Q: The target is a DUF3846 domain-containing protein from Bifidobacterium.

Target sequence: MKAYVYDATTQQAHVEEFEPEGALRMLQTAVGGCVECCTPDMLRVRNIDMWVNEECLLLDDAPFAFTVLVNNHPVPVFGNAVFTRVDEQGDTVGLTDGDLAVLEHMLA

Starting minibinder sequence: MSRRTRRRAILYSQLYVKTMRRIEAAGGPGASDQDTRKAGALYAWLASWLSPEELERLIERAAREV

The two are predicted to dock like this:
């Protein structure tokens, strides 16, 4: 399965491969802690979740990643962000090639 | 504005003040691109929820507290 990982320190992204059983561990490792789900407006209709470190807001030195619209508000993202698809059961699944193309354009 | 959003506004205003102080210590906006972008993003979020008067008062409060 494929996830899209945005590194806030380098301002670059990469594809991360993961097994379904290791999805939570992959998310926690990539963000560096406890994960929170935040869905940008433009990704909601595509069933793409964005995962961020819920504790980065407490760190004075958390690197700025990018801004996204959430409910039409410009929400800043701090620290790494990870994108995955969600299925009809609510389970984390891999991104499609179409999803990756959308994310590359959104984050360019 | 919800209770959760109000708590976040307080947190973001404090982080904004800390970030602005770090920019000033580094020699102004040109000295740290990362902090300049961070401060701008925090301000934009706050301004999307608050009137100019509310935003000014919240930032002044944060400056006294951090």
């Amino acid at each position: 399965m494929k996830a899209y990982v945005y590194d806030a320190t380098t301002q670059q992204a990469h594809v991360e491969e993961f097994e379904p059983e290791g999805a939570l561990r992959m998310l926690q490792t990539a963000v560096g802690g406890c994960v929170e789900c935040c869905t940008p407006d433009m990704l909601r209709v595509r069933n793409i979740d964005m995962w961020v470190n819920e504790e980065c807001l407490l760190l004075d030195d958390a690197p700025f990643a990018f801004t996204v619209l959430v409910n039409n508000h410009p929400v800043p993202v701090f620290g790494n962000a990870v994108f995955t698809r969600v299925d009809e059961q609510g389970d984390t699944v891999g991104l499609t090639d179409g999803d990756l193309a959308v994310l590359e354009h959104m984050l360019a | 504005m919800s209770r959760r959003t109000r708590r976040r506004a307080i947190l973001y205003s404090q982080l904004y003040v800390k970030t602005m102080r770090r920019i000033e210590a580094a020699g102004g906006p040109g000295a740290s691109d990362q902090d300049t972008r961070k401060a701008g993003a925090l301000y934009a979020w706050l301004a999307s929820w608050l009137s100019p008067e509310e935003l000014e008062r919240l930032i002044e409060r944060a400056a006294r507290e951090v």

All structures and outcomes here are computational predictions, judged at the binding interface rather than measured.

Q: Ala41, in the binder's second helix, rests against the target's Phe64. What happens to binding in the Ala41 to Ile variant?

A: It likely stays put. Isoleucine keeps Phe64 and reaches the target's Pro76, but the binder shifts, gaining contacts along its first helix while losing a salt bridge to the target's Asp60 and a hydrogen bond to the Phe64 backbone. These changes may cancel. The starting design remains the incumbent, the best so far.

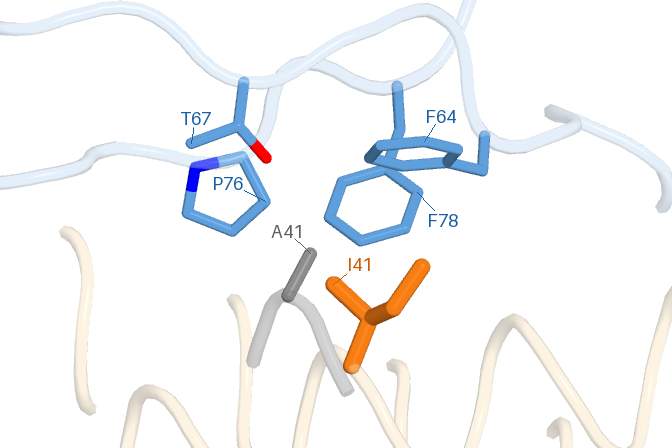
Ala41 to Ile near Phe64, Thr67, Pro76 and Phe78, with the old side chain gray, the new one orange and target residues blue. Dashes in these pictures mark polar contacts in a single prediction; only those that persist from model to model count as bonds in the text.

Q: The binder's Leu11, in the first helix, has no consistent contact. Does the binder bind the target better with Leu11 to Arg?

A: Yes, much better, by prediction. Arginine lies against the target's Leu58. Its long side chain probably reaches surface that leucine cannot, and its positive charge may suit the nearby acidic loop. This variant becomes the incumbent.

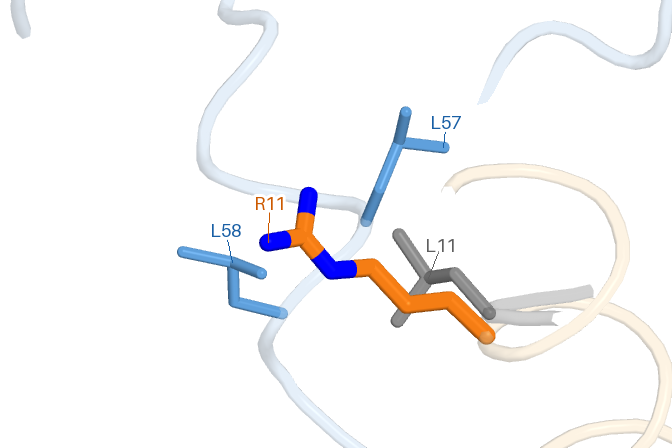
Leu11 to Arg, with the target's Leu57 and Leu58.

Q: Ser48, in the binder's second helix, hydrogen-bonds to the target's His73 and touches Pro74. Explain what Ser48 to Tyr does to binding.

A: It is predicted to impair binding severely. Tyrosine keeps both contacts, but the binder's Arg11, Gln34 and Trp45 lose their packing with the target's Leu58, Phe64 and Val75, respectively. Accommodating the large ring seems to unsettle the rest of the interface.

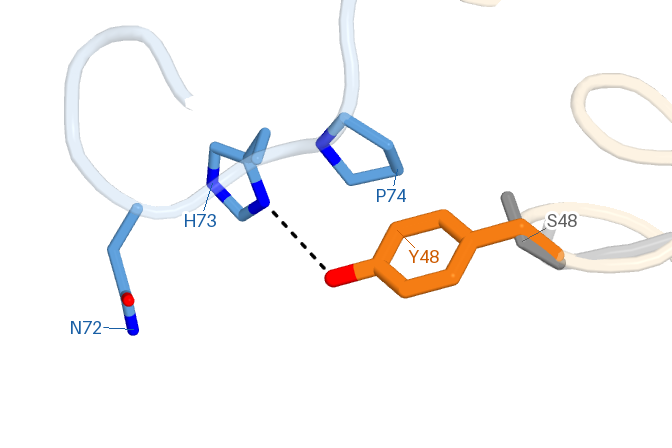
Ser48 to Tyr by the target's Asn72, His73 and Pro74, with the old binder overlaid on the new pose.

Q: Next door, the binder's Trp49 both leans on the target's His73 and hydrogen-bonds to it. Is binding diminished in the Trp49 to Asn variant?

A: Yes, sharply diminished in the prediction, which no longer places the binder reliably. Asparagine can form hydrogen bonds, but presumably lacks the reach and broad face of the indole ring.

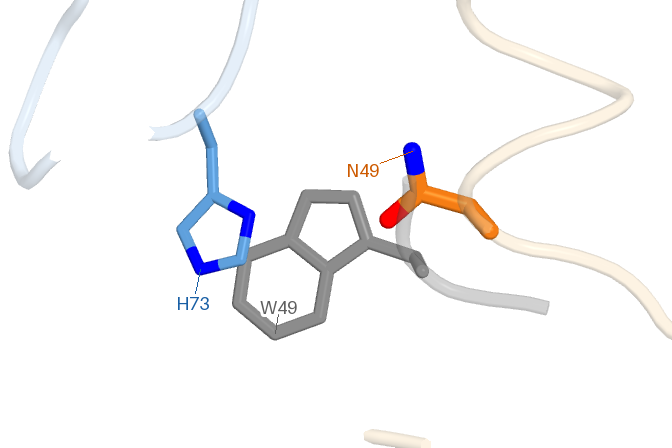
Trp49 to Asn, with the target's His73.

Q: Leu42, in the binder's second helix, touches the target's Phe78. Is the Leu42 to Ile variant worth synthesizing if my goal is tighter predicted binding?

A: Probably not; predicted binding looks unchanged. Isoleucine also meets Phe78, so either hydrophobic shape appears to serve. The incumbent keeps leucine.

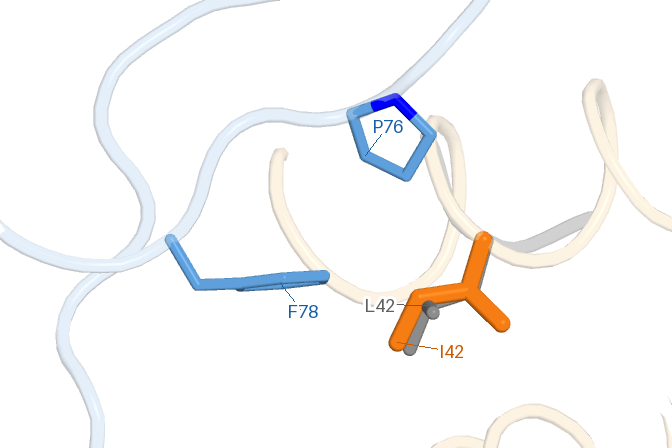
Leu42 to Ile near the target's Pro76 and Phe78.

Q: Tyr12, in the binder's first helix, nestles against the target's Leu57, Pro76 and Phe78. Good or bad for binding: Tyr12 to His?

A: Very bad, as modelled. Histidine touches Leu57 and Leu58 but gives up Pro76 and Phe78. The binder's Gln34 also loses its contacts, and a new salt bridge from its Arg8 to the target's Glu36 does not compensate. The smaller, more polar ring probably covers this hydrophobic patch poorly.

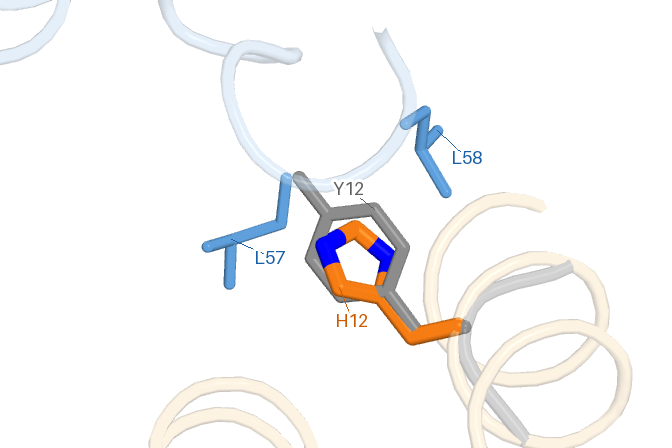
Tyr12 to His by the target's Leu57 and Leu58, with the old binder overlaid on the new pose.

Q: Return to the binder's Trp49, with its hydrogen bond and ring contact to the target's His73. What happens to binding in the Trp49 to Thr variant?

A: It likely goes down a long way. Threonine makes no lasting contact with the target. Like asparagine, it is small and polar, which suggests that holding His73 takes a larger side chain.

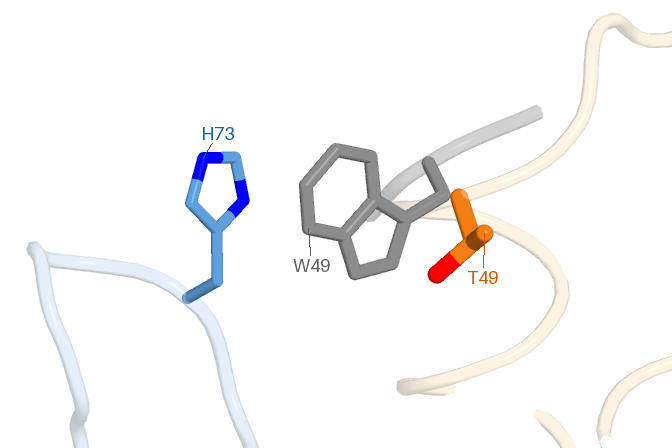
Trp49 to Thr, with the target's His73.

Q: In the incumbent, Arg4, early in the first helix, only grazes the target's Glu36. Does the binder bind better with Arg4 to Lys?

A: No, the prediction is about the same. Lysine forms a salt bridge with Glu36, while the binder's Gln34 slips off the target's Pro63. Either positive residue seems adequate, and arginine stays.

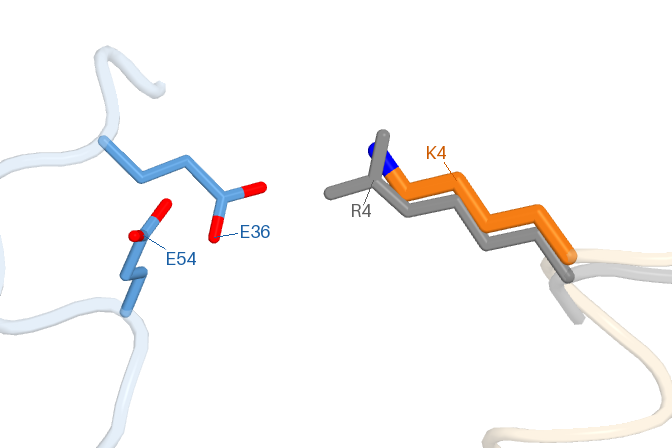
Arg4 to Lys near the target's Glu36 and Glu54.

Q: Take that same Arg4, in marginal contact with the target's Glu36. Explain what Arg4 to Phe does to binding.

A: It impairs predicted binding. Phenylalanine finds no stable partner, and although the binder's Ser2 now touches the target's Val75, Trp49 loses its hydrogen bond to the target's His73. Since lysine is tolerated, positive charge near Glu36 may help even without close contact.

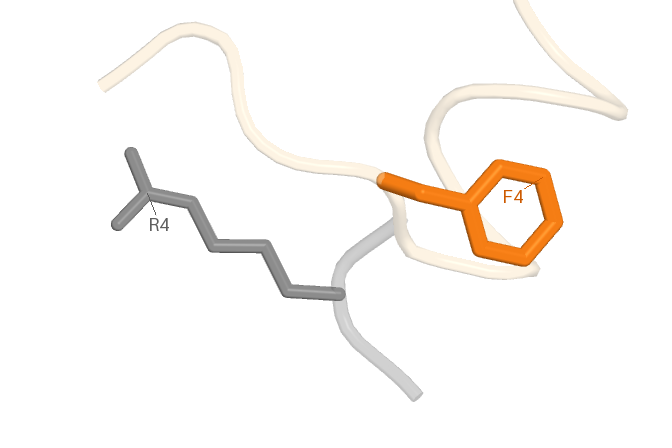
Arg4 to Phe, with the old binder overlaid on the new pose and no target residue near enough to draw.

Q: Lys38, in the binder's second helix, hydrogen-bonds to the backbone of the target's Asp60 and Ala62 and lies along Phe64 and Phe78. Is binding diminished in the Lys38 to Trp variant?

A: Yes, greatly diminished by prediction, with no dependable placement of the binder. Lysine seems to do double duty, laying its carbon chain against aromatic rings while its amino group bonds to the loop. A bulky, rigid indole probably cannot do both.

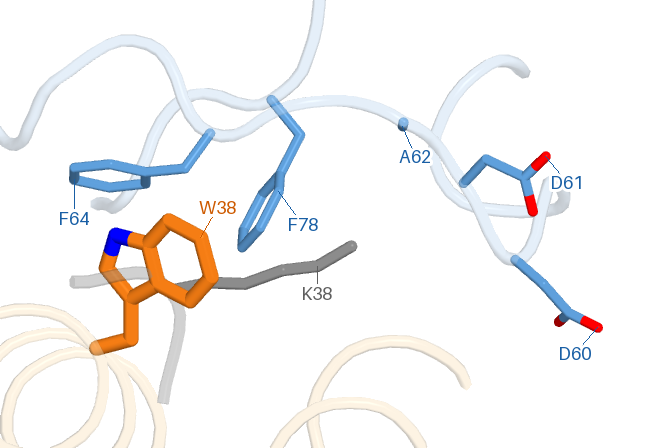
Lys38 to Trp among the target's Asp60, Asp61, Ala62, Phe64 and Phe78.

Q: Lys18, in the binder's first helix, touches the target's Asp60 and forms a salt bridge with it. Is the Lys18 to Glu variant predicted to bind more tightly, and so worth synthesizing?

A: No, it is predicted to bind worse. Glutamate puts a negative charge beside Asp60, and repulsion plausibly loosens the neighborhood. The binder's Arg11 and Gln34 lose the target's Leu58 and Pro63, and its Lys38 loses the bond to Ala62.

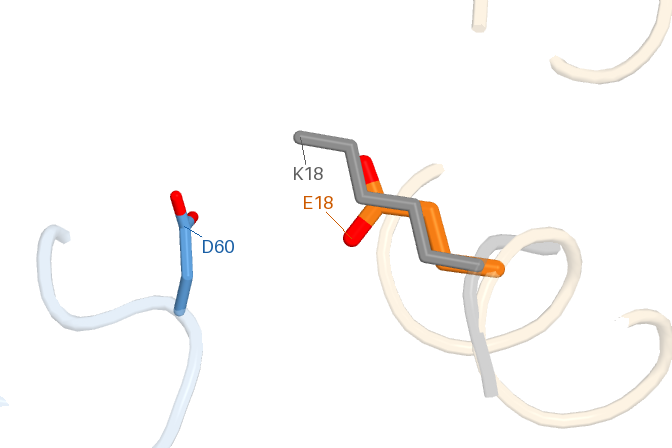
Lys18 to Glu, with the target's Asp60.

Q: Gln34, in the binder's second helix, touches the target's Pro63 and Phe64 and hydrogen-bonds to the Phe64 backbone. Good or bad for binding: Gln34 to Asn?

A: Good, according to the prediction. Asparagine lets go of Pro63 but keeps both interactions with Phe64, and the binder's Arg22 gains a hydrogen bond to the backbone of the target's Asp60. The shorter amide may let the helices settle more closely against this loop. This variant is the new incumbent, carrying Arg11 and Asn34.

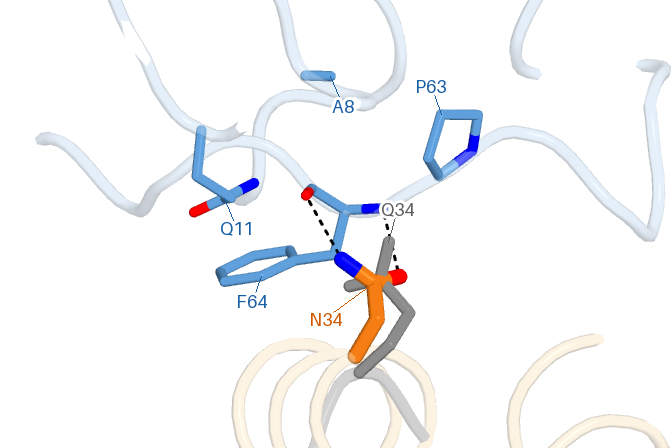
Gln34 to Asn near the target's Ala8, Gln11, Pro63 and Phe64.

Q: The binder's Ala41 still rests on the target's Phe64. What happens to binding in the Ala41 to Met variant?

A: It likely falls steeply, and no convincing bound arrangement emerges. Space here may be limited: the more compact isoleucine is tolerated in the starting design with a shift, whereas the longer methionine may not fit.

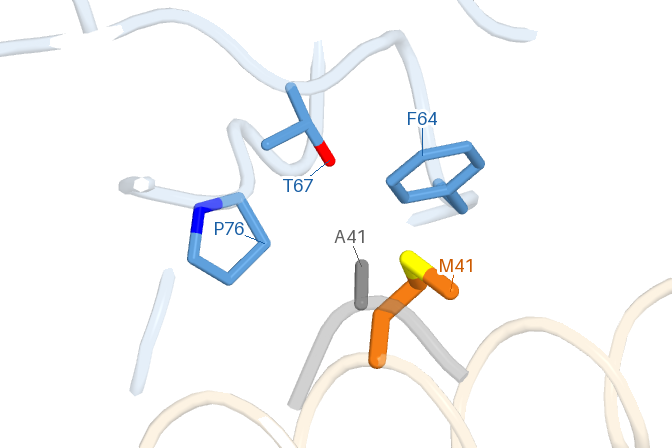
Ala41 to Met near the target's Phe64, Thr67 and Pro76.

Q: Thr5, in the binder's first helix, has no regular contact. Does the binder bind the target better with Thr5 to Ile?

A: No, about the same is expected. Isoleucine does not engage the target either, so its added hydrophobicity apparently goes unused. Threonine stays.

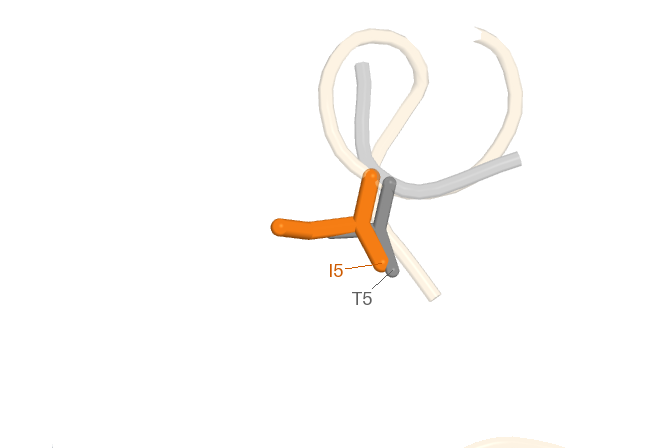
Thr5 to Ile, with no target residue near enough to draw.

Q: Asp33, in the binder's second helix, also lacks a steady partner. Explain what Asp33 to Ser does to binding.

A: It leaves predicted binding unchanged. Serine likewise stays clear of the target, suggesting that the negative charge here matters little. The mutation is not carried forward.

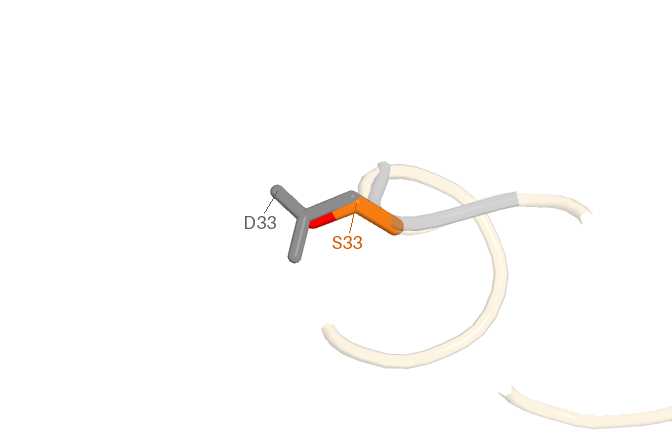
Asp33 to Ser, with no target residue in drawing range.

Q: Ala9, in the binder's first helix, makes no persistent contact. Is binding diminished in the Ala9 to Leu variant?

A: No, it is computed to be about the same. Leucine finds no partner, and a new contact between the binder's Asn34 and the target's Pro63 makes no evident difference. The incumbent stands.

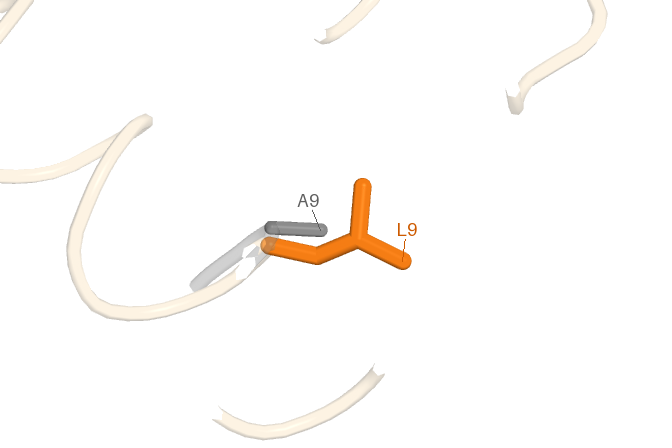
Ala9 to Leu, with no target residue close enough to show.

Q: Which design is best overall?

A: The one carrying Leu11 to Arg and Gln34 to Asn. It is predicted to bind far better than the start, with a confidently modelled interface.

Its sequence is: MSRRTRRRAIRYSQLYVKTMRRIEAAGGPGASDNDTRKAGALYAWLASWLSPEELERLIERAAREV

In this complex, the binder's Arg11 touches the target's Leu58, hydrogen-bonds to the Leu57 backbone and forms a salt bridge with Asp60.

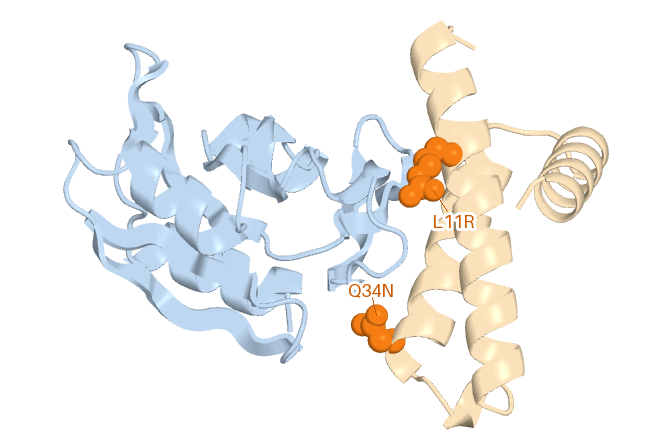
The whole final complex, with the target pale blue, the binder pale orange and side chains that differ from the start as orange spheres.

Q: What does this target want from a binder?

A: The predictions favor positive side chains around the target's Asp60 loop: the binder's Arg11, Lys18, Arg22 and Lys38. Beside that loop, they favor hydrophobic cover for the target's Leu57, Phe64, Val75, Pro76 and Phe78, supplied by the binder's Tyr12, a small Ala41, leucine or isoleucine at 42, and Trp45, which is untested by mutation. At the target's Phe64 backbone, the binder's short Asn34 is preferred to glutamine. At the target's His73, the favored pairing is a small Ser48 with a large Trp49. Binder position 4 fares equally with arginine or lysine.

The predictions argue against negative charge at binder position 18, phenylalanine at 4, bulky rings at 38 or 48, methionine at 41, and smaller polar replacements for Tyr12 or Trp49. The mutations at 5, 9 and 33, which lie off the interface, bring no predicted gain.